Researcher: How does an antibody hold a patch where nonpolar side chains and exposed backbone lie among charged groups that favor water? The site belongs to an archaeal translation elongation factor IF5A C-terminal domain-containing protein.

The target sequence is: MPEATAVKQGDWIMFNNQPHQVKRRESISCGTHSHTKLKFYLRPLDGGGEKNVTFAHHNNVEVLDVIRKSGQVIAKLPGRVQVMDSVSYESVDAEASPELMEQIKEGDEVTFVTYGGANKIIEKR

The starting antibody Fv is: VH: EVQLVESGGGLVQPGGSLRLSCAASGFILGNSLMNWVRQAPGKGLEWVSWIIWKNGNTYYADSVKGRFTISRDNAKNSLSLQMNSLRDEDTAVYYCARTDMDDSYFAMDVWGQGTTVTVSS VL: DIQMTQSPSSVSASVGDRVTITCRASQGISRYLAWYQQKPGKAPKFLIYAASKLQSGVPSRFSGSGSGTDFTLTISSLQPEDFATYYCLQTLSVPATFGGGTKVEIK

Here is the predicted structure of the unmutated complex.
Amino acid sequence: MPEATAVKQGDWIMFNNQPHQVKRRESISCGTHSHTKLKFYLRPLDGGGEKNVTFAHHNNVEVLDVIRKSGQVIAKLPGRVQVMDSVSYESVDAEASPELMEQIKEGDEVTFVTYGGANKIIEKR
Amino acid sequence: EVQLVESGGGLVQPGGSLRLSCAASGFILGNSLMNWVRQAPGKGLEWVSWIIWKNGNTYYADSVKGRFTISRDNAKNSLSLQMNSLRDEDTAVYYCARTDMDDSYFAMDVWGQGTTVTVSS
Amino acid sequence: DIQMTQSPSSVSASVGDRVTITCRASQGISRYLAWYQQKPGKAPKFLIYAASKLQSGVPSRFSGSGSGTDFTLTISSLQPEDFATYYCLQTLSVPATFGGGTKVEIK
């Protein structure tokens, strides 16, 4: 697991059990012992509001490989959406925010992300 | 005409078992998301379990997980709930209910009349 | 799990009164909310889906509103046959969860 100092703008990190994208990073000088802390401005994958969190530079942060993909909605179920990957033609189960769940219909094209075996729809195309 | 009819309720001692059945008519049960919902005497409604039509995946409330098994028989167009290791708090009227998938926001649109399970020493 | 807080737990009203029942979800559920009416000894009767859409055959005095976390069921002019307990249900996620119920009693 990399230290917080290795985390860059645009990276995805695990925070509060879901992926967040680093939108901005600031260095903050601590008034004692010249320790530097890092303030991250995070956007959660689920489309919620921006959050910020401060780490000491030696804190370990889980960096994620978040892969964006295109897919087509096959079925909607409570708590999940079945999506066919437009490239592989494999079907996967994905999560969607309540707002996206209301907006999407069978047959719609969507953008979804894959990370650590999980899939999440992030927009209707 | 769409109908659900539950059966199999009765009196059982703690630690015992019962199997509930729900017969569906007027629709194909295997194409639907089906639920069991219970109501203890004088209490509110509590979701117990469901089974999804496509792959038969099942889900359970924490209060019954490991003790109850939901299943379906597509040839008989019926739903079942096998209840093992029954406890006093399982005493309730048990309803089967269909979840509507087509633009109804997953509402439970059809209910049976219920079957009563009493778990008592 | 999404918790549904329903209030009041009971209300006494006269025929012709306007009755309002509320449900609050512990997190946003958009409009994945249904309302049910239950009379003693009977199965729940489906009234409203998608927070505000009336099921076929439901009298127009019933209406629903809300989105997100705060929802209401309104009976515009209470009738004797409306004596019942009313439940909300969130249908967005697993487990599906009901509100605690509101008993409507006719004075």
């Amino acid at each position: 697991m990399p230290e917080a100092t290795a985390v860059k703008q645009g990276d995805w990190i695990m925070f509060n059990n879901q992926p967040h994208q680093v939108k901005r990073r600031e260095s903050i000088s601590c008034g004692t012992h010249s320790h530097t802390k890092l303030k991250f401005y995070l956007r959660p994958l689920d489309g919620g509001g921006e959050k910020n969190v401060t780490f000491a530079h030696h804190n370990n942060v889980e960096v994620l490989d978040v892969i964006r993909k295109s897919g087509q909605v096959i079925a909607k179920l409570p708590g999940r959406v079945q999506v066919m990957d437009s490239v592989s033609y494999e079907s996967v189960d994905a999560e969607a925010s309540p707002e996206l769940m209301e907006q999407i219909k069978e047959g719609d094209e969507v953008t979804f992300v894959t990370y650590g075996g999980a899939n999440k729809i992030i927009e209707k195309r | 005409e769409v109908q659900l009819v539950e059966s199999g309720g009765g009196l059982v001692q703690p630690g015992g078992s019962l199997r509930l059945s729900c017969a569906a008519s007027g629709f194909i049960l295997g194409n639907s998301l089906m639920n069991w919902v219970r109501q203890a005497p004088g209490k509110g409604l509590e979701w117990v379990s469901w089974i999804i039509w496509k792959n038969g995946n099942t889900y359970y409330a924490d209060s019954v997980k490991g003790r109850f098994t939901i299943s379906r028989d597509n040839a008989k167009n019926s739903l079942s709930l096998q209840m093992n290791s029954l406890r006093d708090e399982d005493t309730a009227v048990y309803y089967c209910a269909r979840t509507d998938m087509d633009d109804s926001y997953f509402a439970m649109d059809v209910w049976g009349q219920g079957t009563t399970v009493t778990v008592s020493s | 799990d999404i918790q549904m807080t329903q209030s009041p737990s009971s209300v006494s009203a006269s025929v012709g009164d306007r009755v309002t029942i509320t449900c609050r979800a512990s997190q946003g559920i958009s409009r994945y909310l249904a309302w049910y009416q239950q009379k003693p000894g009977k199965a729940p009767k489906f009234l409203i889906y998608a927070a505000s859409k009336l099921q076929s055959g439901v009298p127009s005095r019933f209406s629903g509103s809300g989105s997100g976390t705060d929802f209401t069921l309104t009976i515009s002019s209470l009738q004797p046959e409306d004596f019942a307990t009313y439940y909300c249900l969130q249908t967005l996620s697993v487990p599906a969860t009901f509100g605690g119920g509101t008993k409507v009693e006719i004075k």

Modeller: It has to cover the nonpolar surface while leaving polar groups with partners. All structures and binding effects here are computed rather than measured. Numbering is sequential along each chain. HC and LC mark the antibody's heavy and light chains, and residues without either label belong to the target.

Researcher: What does HC M101L + HC Y105G do in CDR-H3?

Modeller: The methionine rests against target L77, while the tyrosine lies against E102 and hydrogen-bonds to it. This candidate is predicted to bind more weakly than the start, which remains the running best. It has no reliable pose. Glycine removes a ring and may loosen the loop, but the two effects cannot be separated.

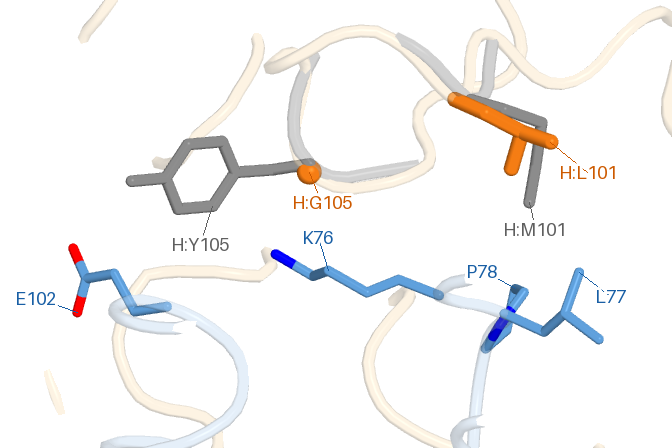
HC M101L + HC Y105G, with old side chains in gray and new in orange, near target L77 and E102 in blue. The close-ups each come from a single predicted structure, whose polar contacts are dashed; the discussion ignores those that don't recur across predictions.

Researcher: And HC I52Y, where the CDR-H2 isoleucine touches target L77?

Modeller: The candidate is predicted to bind more tightly and becomes the running best. Tyrosine keeps the L77 contact, although neighboring HC W53 loses its own. The broader ring may cover this strand better.

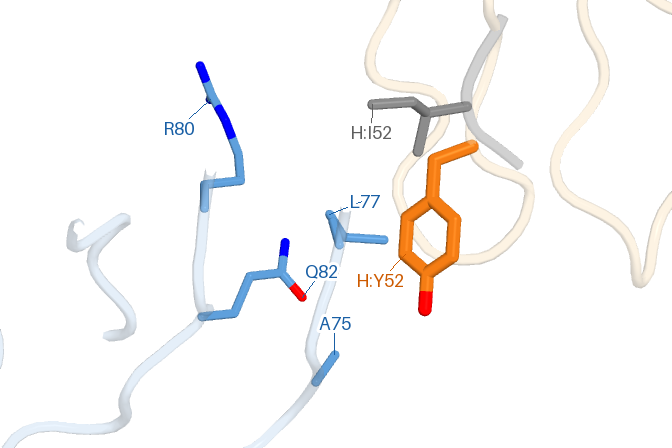
HC I52Y beside target A75, L77, R80 and Q82.

Researcher: What about HC Y105F + LC S30R?

Modeller: Both original residues hydrogen-bond to target E102, and the CDR-L1 serine also touches P98. Predicted binding is far weaker, so neither edit is kept. The placement is uncertain, but both hydroxyls are gone, and arginine may be too long for the space beside the helix.

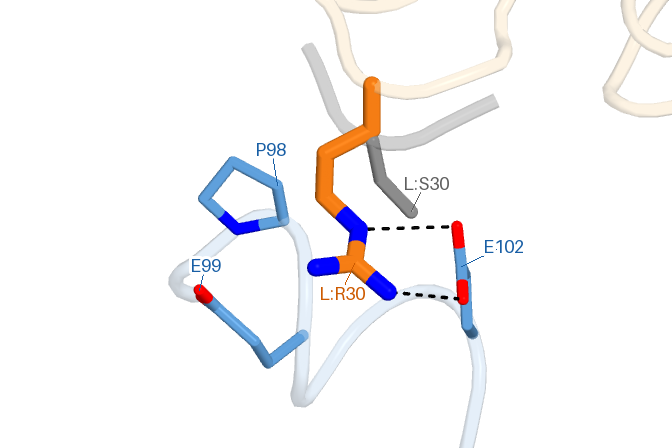
LC S30R near target P98, E99 and E102.

Researcher: How does LC L92W fare in CDR-L3?

Modeller: The leucine sits against target P98 and M101, and its backbone hydrogen-bonds to that of G79. With tryptophan, the antibody is predicted to bind more weakly, so leucine stays. The new residue keeps those contacts and spreads onto G79, A96 and S97. HC K54 gains a hydrogen bond to the I74 backbone, while LC Y32 loses one to the target M101 backbone. The bulky double ring may shift its neighbors out of a better fit.

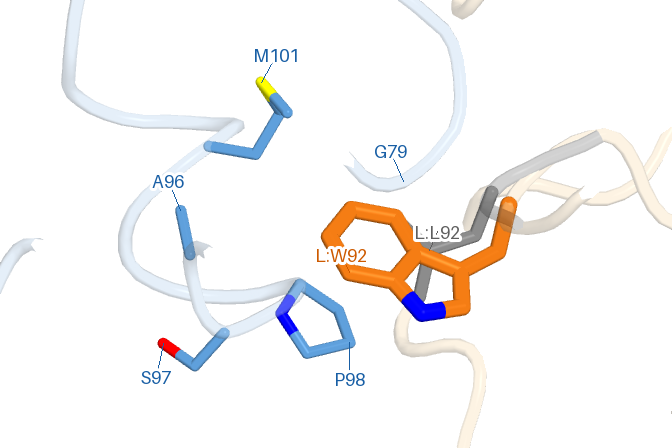
LC L92W among target G79, A96, S97, P98 and M101.

Researcher: HC L33, in CDR-H1, touches target P78. What happens with HC L33Q?

Modeller: It is predicted to bind far more weakly and is dropped. No dependable structure emerges, but a polar amide is probably a poor partner for proline's hydrocarbon ring, which cannot replace the water it sheds.

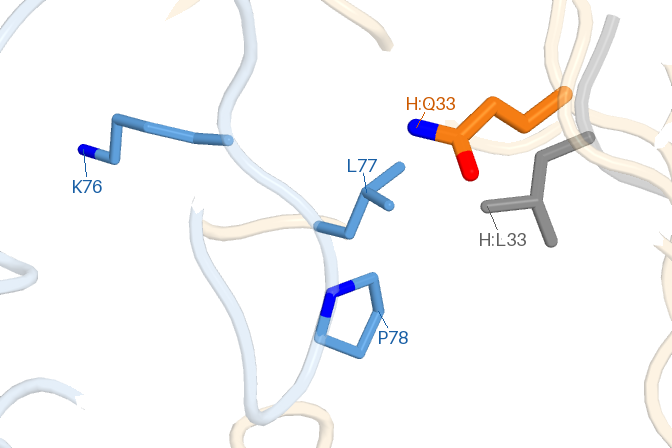
HC L33Q near target K76, L77 and P78.

Researcher: What about LC Y32V in CDR-L1?

Modeller: This tyrosine covers target M101 and E102 and hydrogen-bonds to the former's backbone. Far weaker binding is predicted, and the running best stands. The pose is unresolved, though valine is plausibly too short to cover that part of the helix.

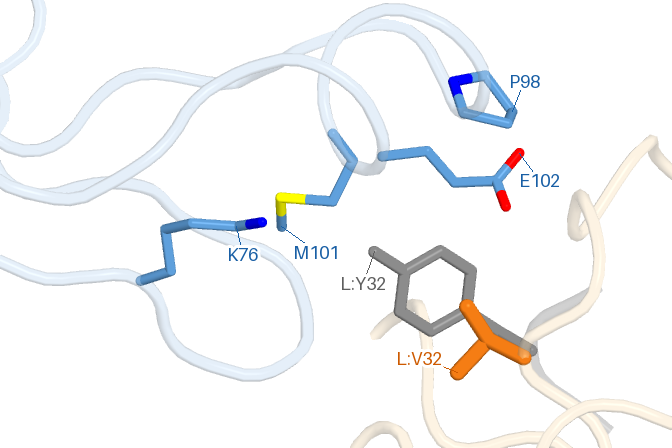
LC Y32V, laid onto the earlier design's pose, near target P98, M101 and E102.

Researcher: And HC L33W + HC N55H?

Modeller: The leucine meets target P78, whereas the CDR-H2 asparagine only grazes Q82. The pair is predicted to bind far more weakly and is set aside, with no trustworthy pose. Tryptophan may crowd P78. Alongside the glutamine result, that suggests a need for a modest nonpolar side chain, although histidine could contribute.

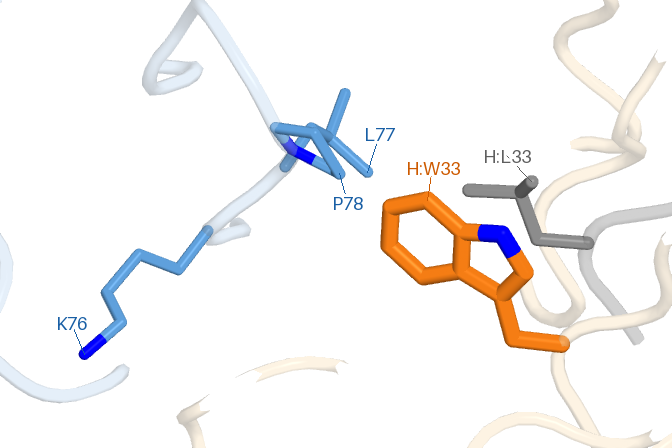
HC L33W beside target K76, L77 and P78.

Researcher: What comes of HC Y105G + LC R31K?

Modeller: Both old residues engage target E102, the tyrosine by contact and a hydrogen bond, the arginine by a salt bridge. This candidate is predicted to bind far more weakly, so both stay. Its contacts cannot be assigned. Lysine keeps the charge, but changing its reach while removing the ring may leave E102 poorly held.

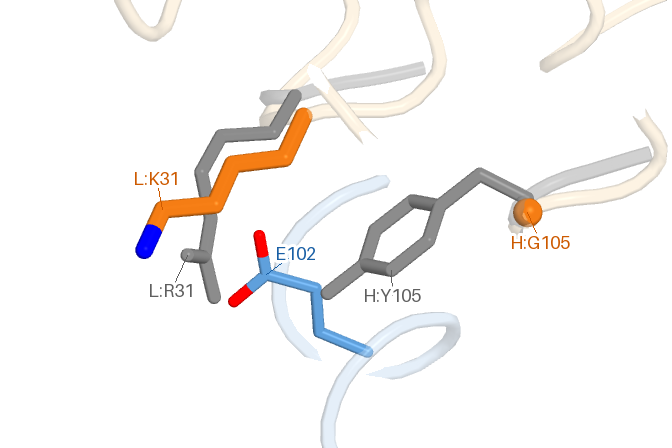
HC Y105G + LC R31K around target E102.

Researcher: How about HC W50S + LC S93F?

Modeller: In the running best, the CDR-H2 tryptophan only brushes target L77 and P78, and the CDR-L3 serine skims G79. Predicted binding is about the same, and the pair is not carried forward. HC S50 makes no lasting contact and LC F93 just reaches P98, while HC M101 settles against L77 and LC R31 against E102. Both edited positions seem peripheral.

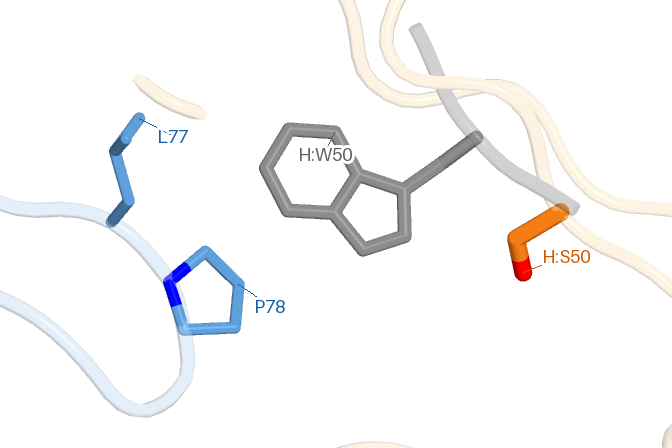
HC W50S near target L77 and P78.

Researcher: What does LC V94T do, where the CDR-L3 valine leans on target P78?

Modeller: It is predicted to bind more tightly, so the edit joins HC I52Y in the running best. Threonine hydrogen-bonds to the P78 backbone. It resembles valine in shape, so it probably gives the loop's carbonyl a partner without needing more room.

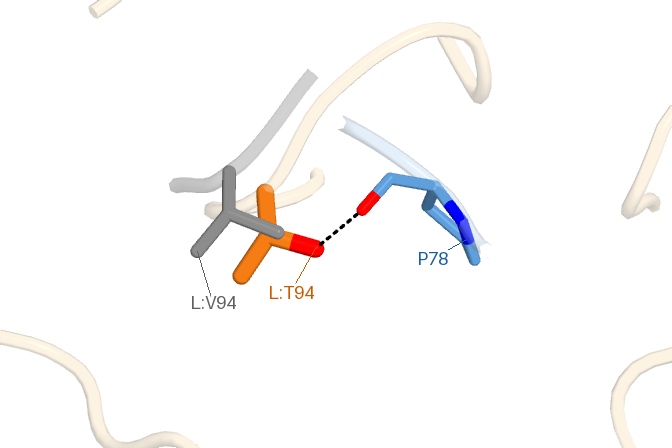
LC V94T beside target P78.

Researcher: And LC Y32N + LC S93G?

Modeller: The tyrosine now lies over target M101 and E102 and hydrogen-bonds to both backbones, while the serine lightly touches P78 and G79. The candidate is predicted to bind far more weakly and is not kept. Its geometry is uncertain. As with valine, losing the ring is the likely cause, though glycine may also slacken CDR-L3.

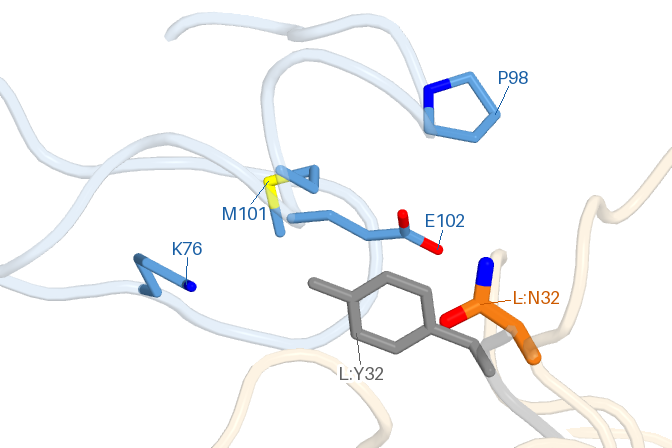
LC Y32N near target K76, P98, M101 and E102.

Researcher: What about HC M101L + LC Y32F?

Modeller: The methionine now only grazes target K76 and L77, and the tyrosine has the helix contacts just described. Tighter binding is predicted, and both edits enter the running best. HC L101 rests on L77, and LC F32 still covers target M101 and E102 without the hydrogen bonds. HC K54 gains a salt bridge to E106, while HC D102 loses its contact and salt bridge with K76.

Neither edit can take sole credit, but the ring seems to matter more than the hydroxyl at LC position 32. The result also points toward glycine as the trouble in HC M101L + HC Y105G.

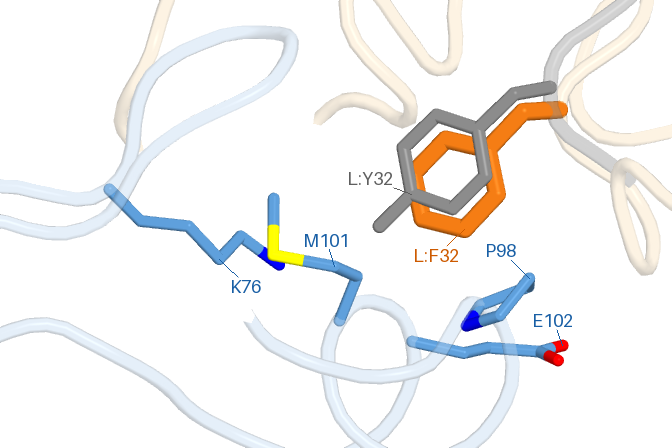
LC Y32F beside target K76, P98, M101 and E102.

Researcher: With that leucine against target L77, what does HC L101E do?

Modeller: The antibody is predicted to bind more weakly, so leucine remains. Glutamate gives up the L77 contact and sits near E106, which loses its hydrogen bond from HC N31. Repulsion between the acids probably adds to the cost of lost nonpolar contact.

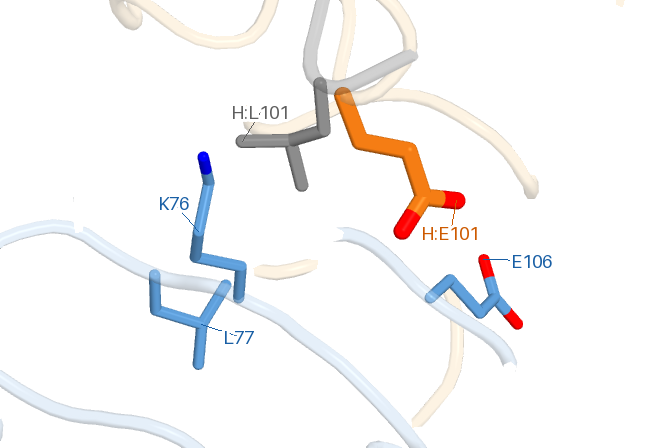
HC L101E near target K76, L77 and E106.

Researcher: How does LC L92Y compare?

Modeller: The leucine still touches target P98 and M101 and pairs with the G79 backbone. Predicted binding is essentially unchanged, as is the running best. Tyrosine preserves those contacts, reaches S97 and hydrogen-bonds to the A96 backbone. HC Y59 gains contact with R80 and LC F32 with P98, but the HC K54 salt bridge to E106 disappears. Gains and losses may cancel, with one ring fitting more easily than tryptophan's two.

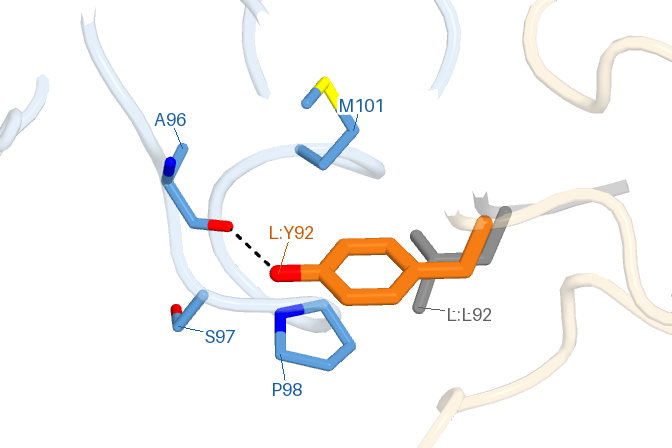
LC L92Y beside target A96, S97, P98 and M101.

Researcher: And HC Y105F + LC L92Y?

Modeller: The leucine starts with those same contacts, and HC Y105 touches and hydrogen-bonds to target E102. This pair is predicted to bind about as tightly as the running best and is not adopted. HC F105 keeps the contact without the bond, and LC Y92 again reaches A96 and S97. HC Y52 loses contact with A75, HC K54 its bridge to E106, and LC R31 its packing against E102. The HC Y105 hydroxyl looks dispensable here, which casts suspicion on arginine in HC Y105F + LC S30R.

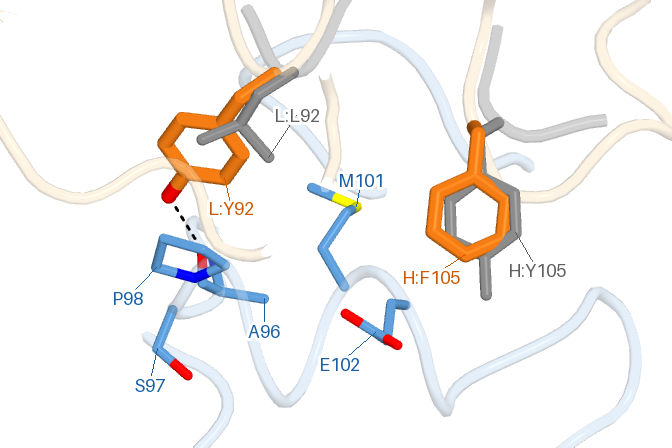
HC Y105F + LC L92Y near target A96, S97, P98, M101 and E102.

Researcher: What happens with HC F106W in CDR-H3?

Modeller: The phenylalanine spans target K76, L77, P78 and M101. With tryptophan, weaker binding is predicted, and the edit is dropped. It touches the same residues, so its own contacts do not explain the result. HC Y52 no longer rests on A75, nor LC R31 on E102, hinting that the larger ring disturbs the surrounding fit.

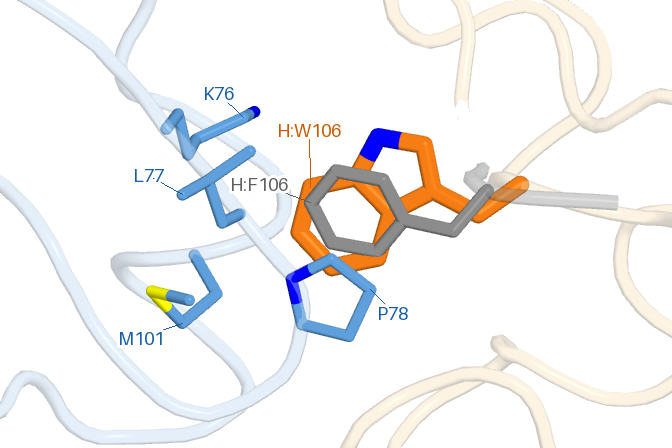
HC F106W among target K76, L77, P78 and M101.

Researcher: And HC Y52H, where the tyrosine now covers target A75 and L77?

Modeller: This candidate is predicted to bind more weakly, so tyrosine stays. Histidine scarcely reaches L77, and HC K54 loses its bridge to E106, although HC Y59 gains contact with R80. Like isoleucine, the smaller side chain probably covers too little of the strand.

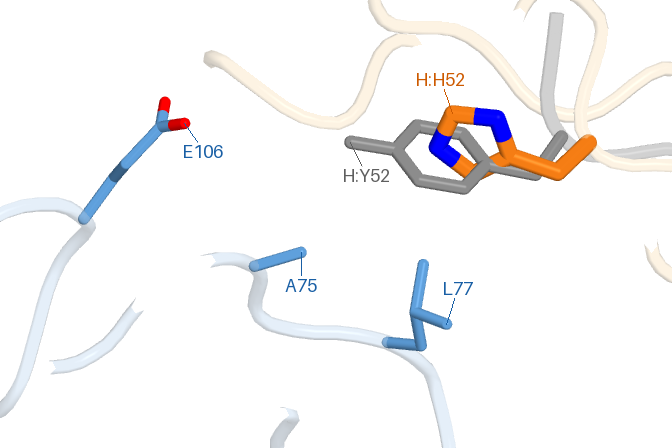
HC Y52H near target A75, L77 and E106.

Researcher: Which design is best overall?

Modeller: The one carrying HC I52Y + HC M101L + LC Y32F + LC V94T. It is predicted to bind far more tightly than the start, with moderate confidence in its modelled interface.

Its sequence is: VH: EVQLVESGGGLVQPGGSLRLSCAASGFILGNSLMNWVRQAPGKGLEWVSWIYWKNGNTYYADSVKGRFTISRDNAKNSLSLQMNSLRDEDTAVYYCARTDLDDSYFAMDVWGQGTTVTVSS VL: DIQMTQSPSSVSASVGDRVTITCRASQGISRFLAWYQQKPGKAPKFLIYAASKLQSGVPSRFSGSGSGTDFTLTISSLQPEDFATYYCLQTLSTPATFGGGTKVEIK

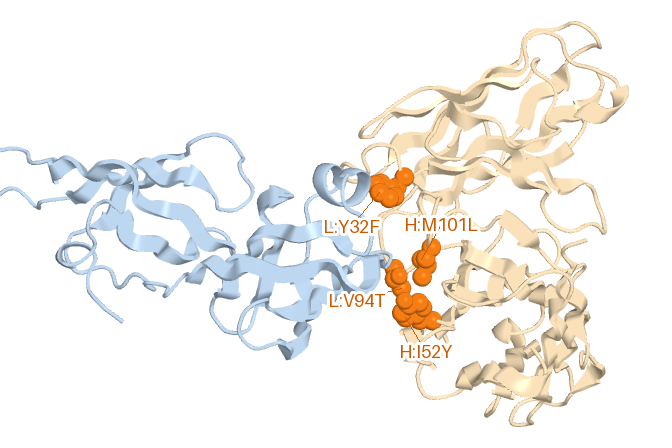
The whole final complex, with the target in pale blue, the antibody in pale orange and side chains that differ from the start as orange spheres.

Researcher: So what does this target want from a binder?

Modeller: The predictions favor closely fitted, largely nonpolar cover from target A75 to P78: tyrosine at HC 52, leucines at HC 33 and HC 101, and phenylalanine at HC 106, which also reaches the helix. Over target P98, M101 and E102, they favor aromatic rings at LC 32 and HC 105, whose hydroxyls appear optional, and leucine or tyrosine at LC 92.

The favored design adds polar partners around this core. LC T94 and the LC L92 backbone bond to the target loop's backbone, LC S30 and LC R31 meet E102, and HC N31 and HC K54 meet E106.

The predictions argue against glutamine at HC 33, histidine at HC 52, an acid near target E106, small residues at LC 32, and tryptophan at LC 92 or HC 106. From paired edits only, they also caution against glycine at HC 105, tryptophan at HC 33 and arginine at LC 30.